The target was a DUF6875 domain-containing protein from Streptomyces, possibly one domain of it: MTEPAAEIAKLIDDWLTGYITKPHAELGRSGPVCPFVEPSRRAGCLVLYTAEWRPEFGLSHMVDTVDNAVEYFATHEWDSRNSNLHSLLVAVPDLPRDAYWLIDKAHELTKDRVVARGFMLGQFHPTCEEPAARNSGFPVNRSPIPLFAVRNMALHDILFLHADDVWFAEYERRHGRHYEKPDRIAPDFVRLFQDARARLAGGPHQRRTDSLNTGRIR

The starting design was a 68-residue minibinder: MTVEEFRKKLESIKIVDEKSGVEIMSELFNLMFEDIDEFDEVFLDVSEFFKKEGMSDEFRDYLSYSIR

This is the structural model for those sequences.
Amino acid sequence: MTEPAAEIAKLIDDWLTGYITKPHAELGRSGPVCPFVEPSRRAGCLVLYTAEWRPEFGLSHMVDTVDNAVEYFATHEWDSRNSNLHSLLVAVPDLPRDAYWLIDKAHELTKDRVVARGFMLGQFHPTCEEPAARNSGFPVNRSPIPLFAVRNMALHDILFLHADDVWFAEYERRHGRHYEKPDRIAPDFVRLFQDARARLAGGPHQRRTDSLNTGRIR
Amino acid sequence: MTVEEFRKKLESIKIVDEKSGVEIMSELFNLMFEDIDEFDEVFLDVSEFFKKEGMSDEFRDYLSYSIR
């Protein structure tokens, strides 16, 4: 991974400030596309790098790109002790359009081990079909160039991790203590947590891949 | 900022309508992500605040964003 060229950095910053940090009519909710990017940028905790892509590279190289991004994220010296501000973007500007599916496949193949480290992984590219959580008709993760985003798992990630027993087990290990006082937590978070915990007690055989596909791609 | 400084600001906030509540969410998220020693604790304070204001669904939806 290398420092981005000035034109790549500007392109991504314009996308962040013009779209990601703004509300959108088709989002299916009020508020910005991502409410955490603006605080992260203001704190100096949103970092951008680029990964090289060559025509001879394939899926194994894209998987390596994710693994390298995760390792960089884990070892980076952040300016803030607030881990919820830490955001790494790794762009792949030379990835051709007919290879954008490699972003999605690498995300799918790496998600379990990223979550196992207490991190979350986002996928973005110009043709990404990842829907908005509150409007399945809106492809919310379309970016001007392909990229991955890495951040720390947070308490609200029950919204995304509840339906997979492997992911939920890691969430519970890190955030389960907060549910000892459920009156302080949004009711939907408590319901998702309790349902997932009850399911896990029945045996660690329930995976998102067994019944639903939309959460696996997220 | 300290947890106590954050809690004092939170106690001074009044929601007069739903539109004002969403604007307060944006302001609180910016403030909450300053360098606070106990982030999870202030997150729970914010969650409880919106629960008491009857806005838990709006808070959940606000957190339903694209990086998963």

The site combined a loop and helix around the target's C34, P35 and F36, a hydrophobic patch including L155, L159 and F189, and the arginines R29, R81, R134 and R184. The binder met it mainly with helices 3 and 4 and its C-terminal tail.

All structures and binding outcomes here were computed, and none was checked by experiment. Each trial made substitutions in the incumbent, the best design so far.

## Trial 1

D40N/S64A/Y65H changed an aspartate paired with the target's R177, a serine beside its R134, and a tyrosine hydrogen-bonded to its R151 and H156. The variant was predicted to be a severely compromised binder. It could not be placed reliably, and no single substitution could be blamed.

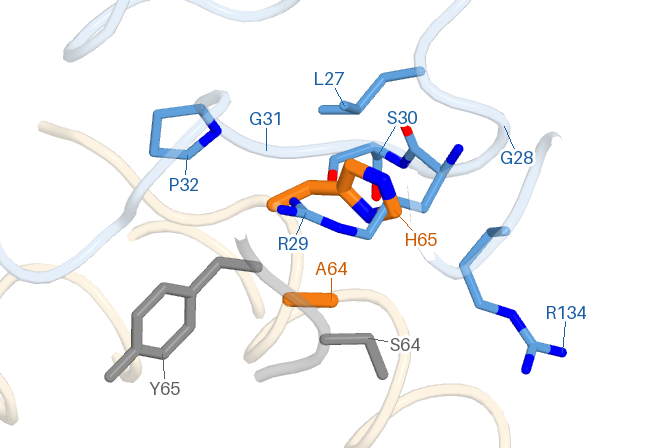
Y65H and S64A (old side chains gray, new orange) on the incumbent's pose, with target R29, P32 and R134 in blue. These views use one predicted model apiece and draw its polar contacts as dashes; the text counts only contacts that most of the models share.

## Trial 2

F33Y/S47Q/S64A revisited S64 and altered F33, which lay against the target's F36 and P39, and S47, which hydrogen-bonded to the backbone of its R184 and A186. Predicted binding went down sharply. With the pose uncertain, the cause stayed open.

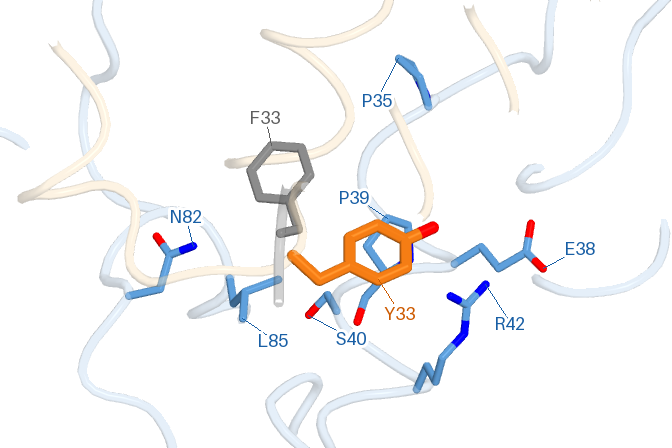
F33Y on the incumbent's pose, near target P35, P39 and L85.

## Trial 3

D37E/D45E/L63F lengthened aspartates paired with the target's R81 and R184, and enlarged a leucine touching its H156 and F189. The predicted consequence was a loss. Both salt bridges survived, while F63 traded target F189 for F36. Binder F59 reached F189, but binder R68 lost its backbone hydrogen bond to target K111. The larger ring may have shifted the tail.

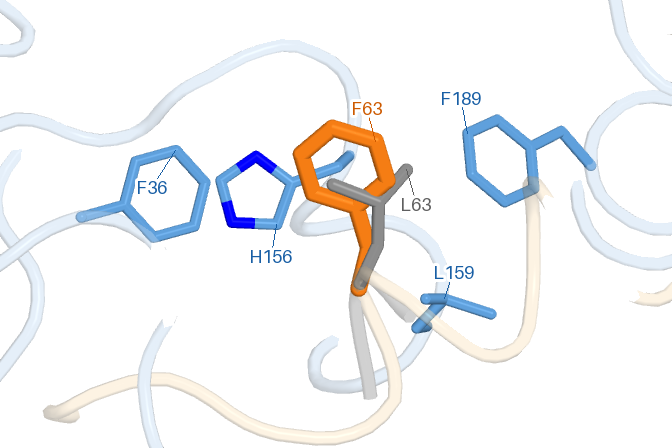
L63F with target F36, H156 and F189.

## Trial 4

S47Q/S64A replaced the serines beside the target's A186 and R134. Introduced into the incumbent, it produced a large predicted loss and no dependable pose. The pair was thus damaging here even without F33Y.

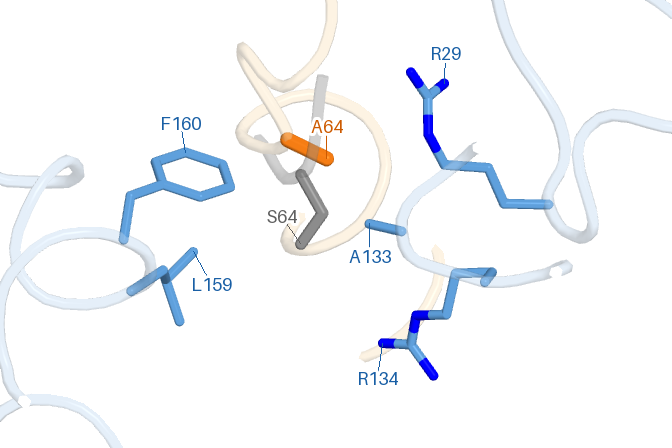
S64A with target R29, R134 and L159.

## Trial 5

D61E/Y65M/I67V changed the salt-bridge partner of the target's R134 and two tail residues flanking its C34. The variant behaved as a far poorer binder in prediction. Its placement was unresolved, but losing a ring and shortening the isoleucine may have loosened the tail's grip.

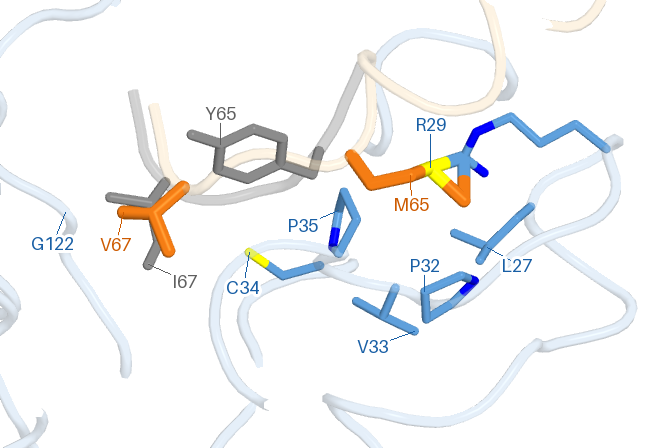
Y65M and I67V with target V33, C34 and P35.

## Trial 6

F43T/L63A/Y65W altered F43, against the target's L155 and F189, along with L63 and Y65, both against its H156. Expected binding fell steeply, and no trustworthy complex emerged. Threonine and alanine probably left hydrophobic surface uncovered, while tryptophan may have crowded the tail.

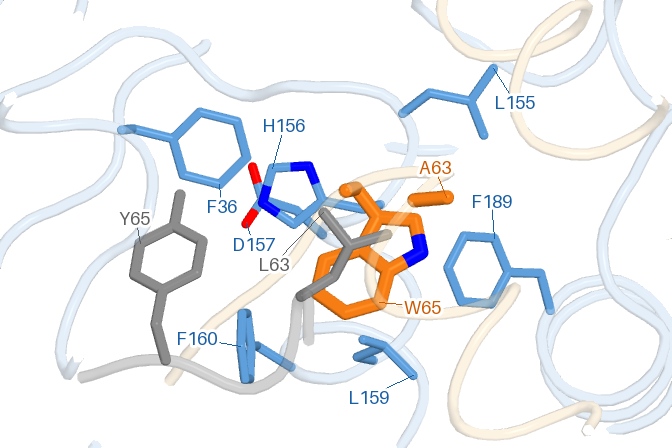
Y65W and L63A on the incumbent's pose, near target F36, H156 and F160.

## Trial 7

R7W/N30W/D61Y replaced an arginine near the target's like-charged R184, an asparagine grazing its P39 and R42, and the aspartate paired with its R134. The computed result was a large loss, with an uncertain pose. Giving up the salt bridge and adding bulky rings may have outweighed any relief from repulsion.

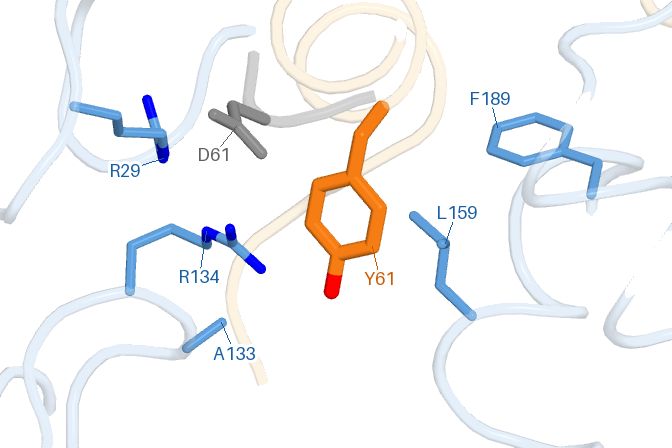
D61Y on the incumbent's pose, near target R29 and R134.

## Trial 8

L63F/S64A changed neighbours resting on the target's H156 and R134, respectively. It produced a predicted loss in binding. F63 again swapped target F189 for F36, and A64 only brushed the surface, without the backbone hydrogen bond to target R29. Both shifts suggested a less snug end to helix 4.

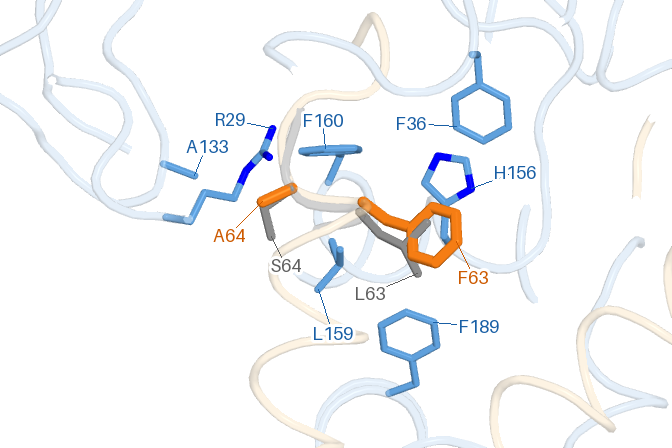
L63F and S64A with target R29, F36 and H156.

## Trial 9

F33Y/S47Q added a hydroxyl to the ring beside the target's F36 and lengthened the serine at its A186. The variant was modelled as a much weaker binder, without a reliable pose. Trial 2's substitutions therefore did not need S64A to do harm.

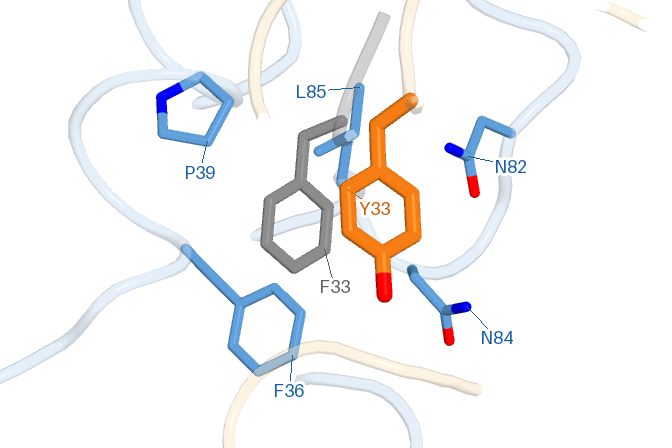
F33Y with target F36, P39 and N84.

## Trial 10

F29Q/F33L removed the rings covering the target's P35, F36 and P39. Predicted binding dropped far below the incumbent's. No position could be assigned with confidence, though glutamine plausibly suited this nonpolar surface poorly.

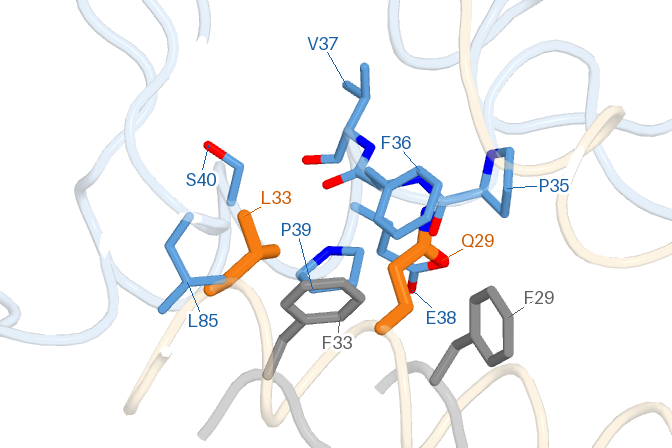
F33L and F29Q on the incumbent's pose, near target P35, F36 and P39.

## Trial 11

F29Y/E34H/L44Q changed F29 at the target's P35, E34 with its backbone hydrogen bond to target N82, and L44 against target L155 and I185. The predicted effect was a heavy loss. The pose was unsettled, but adding polar groups to hydrophobic contacts was a possible cause.

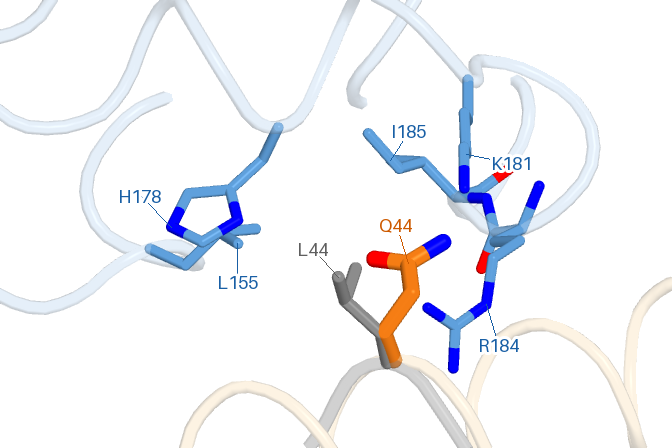
L44Q on the incumbent's pose, near target L155, R184 and I185.

## Trial 12

R60K/S64E/S66I replaced the arginine paired with the target's D188 and the serines touching its R134 and V140. In the incumbent, this produced a large computed loss and no credible pose. Lysine kept the charge, but the larger tail residues may have lacked room.

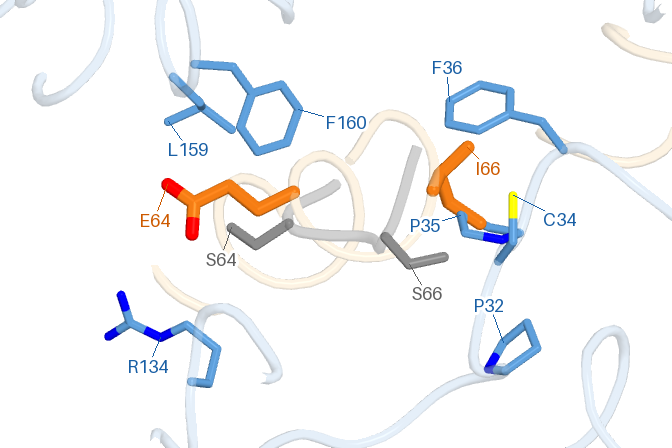
S66I and S64E on the incumbent's pose, near target P32, C34 and R134.

## Trial 13

D40K/K51R reversed the charge facing the target's R177 and altered the lysine hydrogen-bonded to the backbone of its D183. The variant was predicted to bind far worse. Its placement was doubtful, though repulsion between K40 and target R177 was a reasonable suspect.

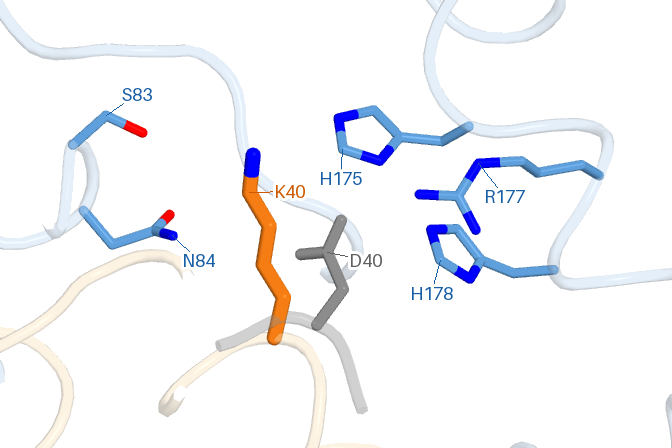
D40K on the incumbent's pose, near target R177 and H178.

## Trial 14

F33Y/D40N/I67A changed F33 at the target's P39, D40 at its R177, and I67 against its C34 and F124. Expected binding went down markedly, leaving no firm pose. Alanine may have underfilled the space around position 67, although it was not tested alone.

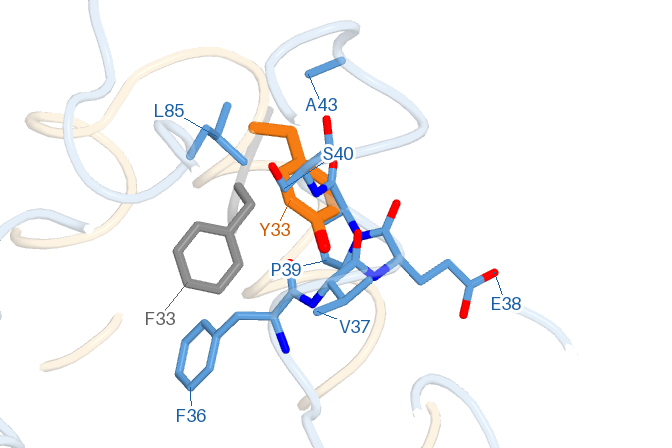
F33Y on the incumbent's pose, near target F36, P39 and L85.

## Trial 15

R7E/F43Y/D57H replaced residues near like charges, the target's R184 and D188, and the phenylalanine on its L155. The modelled consequence was a large loss, with the complex poorly defined. Burying the new hydroxyl may have cost more than the charge changes returned.

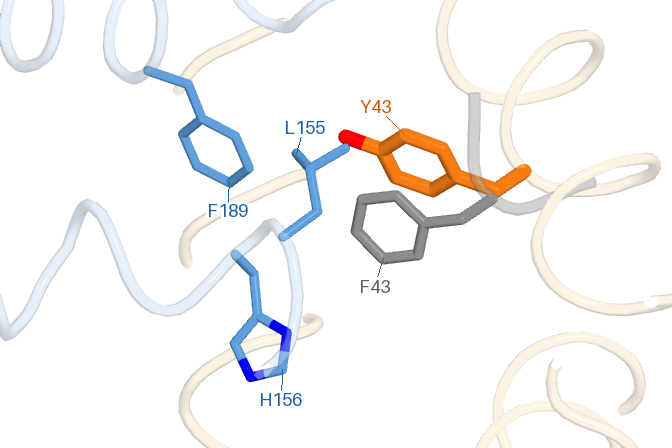
F43Y on the incumbent's pose, near target L155, H156 and F189.

## Trial 16

Y65H/I67F changed the tyrosine bonded to the target's R151 and H156 and the isoleucine against its C34 and F124. It produced a large predicted gain, and the variant became the incumbent.

H65 kept the hydrogen bond to target H156, gave up R151 and touched F160. F67 retained the earlier contacts and reached target I20, V37 and A149, while binder S66 gained a backbone hydrogen bond to target N141. Fuller occupation of a hydrophobic pocket was the likely benefit. Neither substitution was isolated, however, and Y65H had fared badly with other partners in trial 1.

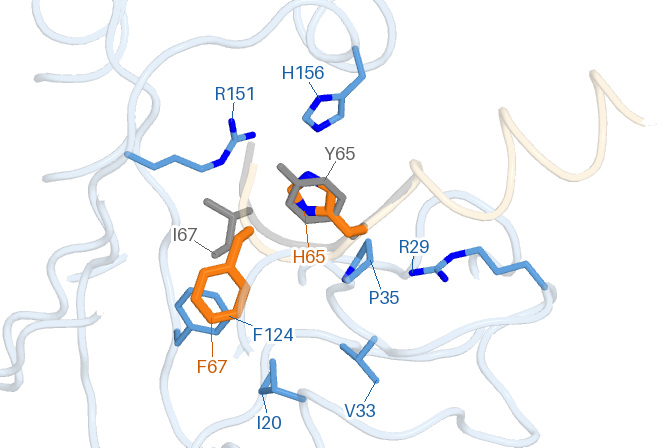
Y65H and I67F with target I20, F124, R151 and H156.

## Trial 17

I36S/D40N/S47Q changed an isoleucine skimming the target's N82, the aspartate at its R177 and H178, and the serine bonded to its R184 and A186. The variant behaved as an improved binder in prediction and became the incumbent, retaining Y65H/I67F.

S36 formed a backbone-to-backbone hydrogen bond with target R81, N40 switched to target N84, and Q47 lay along target I185 and A186, still bonding to the latter's backbone. Binder E34 gained a salt bridge to target R81 and binder N30 a hydrogen bond to target R42, while binder F33 left target F36 and P39. The loop before helix 3 had apparently resettled. D40N and S47Q had appeared only in losing variants before, so their value probably depended on I36S or the new tail.

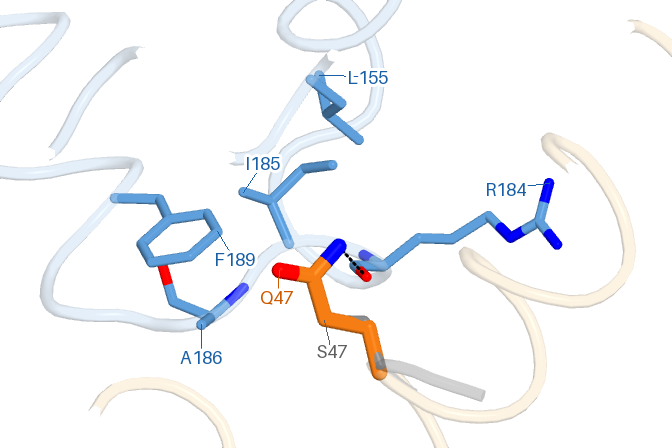
S47Q with target R184, I185 and A186.

## Trial 18

F33Y/L63F altered F33, now only grazing the target's N82, and L63, still against its H156. Predicted binding fell sharply, and no reliable pose remained to explain why. Neither substitution had featured in an improvement.

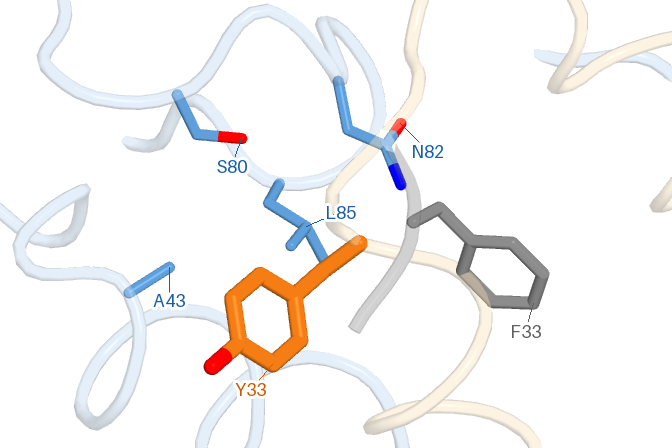
F33Y with target S80, N82 and L85.

## What the target wanted

The best design came from trial 17 and carried I36S/D40N/S47Q/Y65H/I67F. It was predicted to bind far better than the start, with a confidently modelled interface: MTVEEFRKKLESIKIVDEKSGVEIMSELFNLMFEDSDEFNEVFLDVQEFFKKEGMSDEFRDYLSHSFR

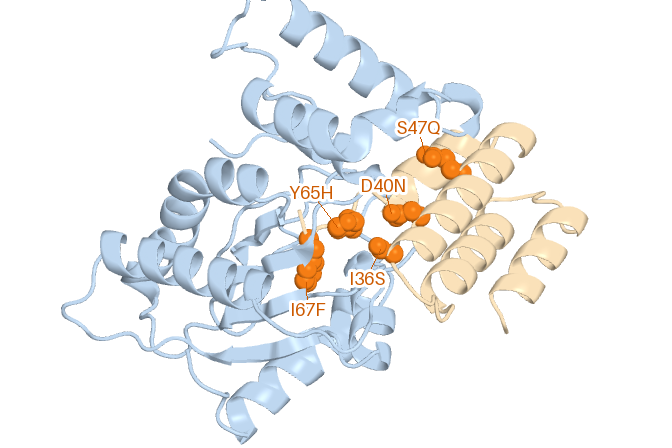
The final complex, with the target pale blue, the binder pale orange and the substituted side chains as orange spheres.

The predictions favored a tail with a large hydrophobic ring at binder position 67, reaching the target's I20, V37 and F124, together with histidine at 65 bonding to its H156. Nonpolar binder residues carried the neighbouring surfaces: F29 on the target's P35 and F36, F43 and L44 on its L155, and L63 on its H156.

Around these, the favored design met the target's arginines with acids: E34 and D35 at R81, E41, D45 and E48 at R184, and D61 at R134. Binder R60 paired with target D188. Neutral polar residues at binder positions 36, 40 and 47 helped as a set, in the presence of the new tail.

The predictions argued against shrinking position 67, adding polarity at 29, 43 or 44, placing lysine at 40, and replacing F33, L63 or S64. Because every trial combined substitutions, these cautions applied most firmly to the combinations tried.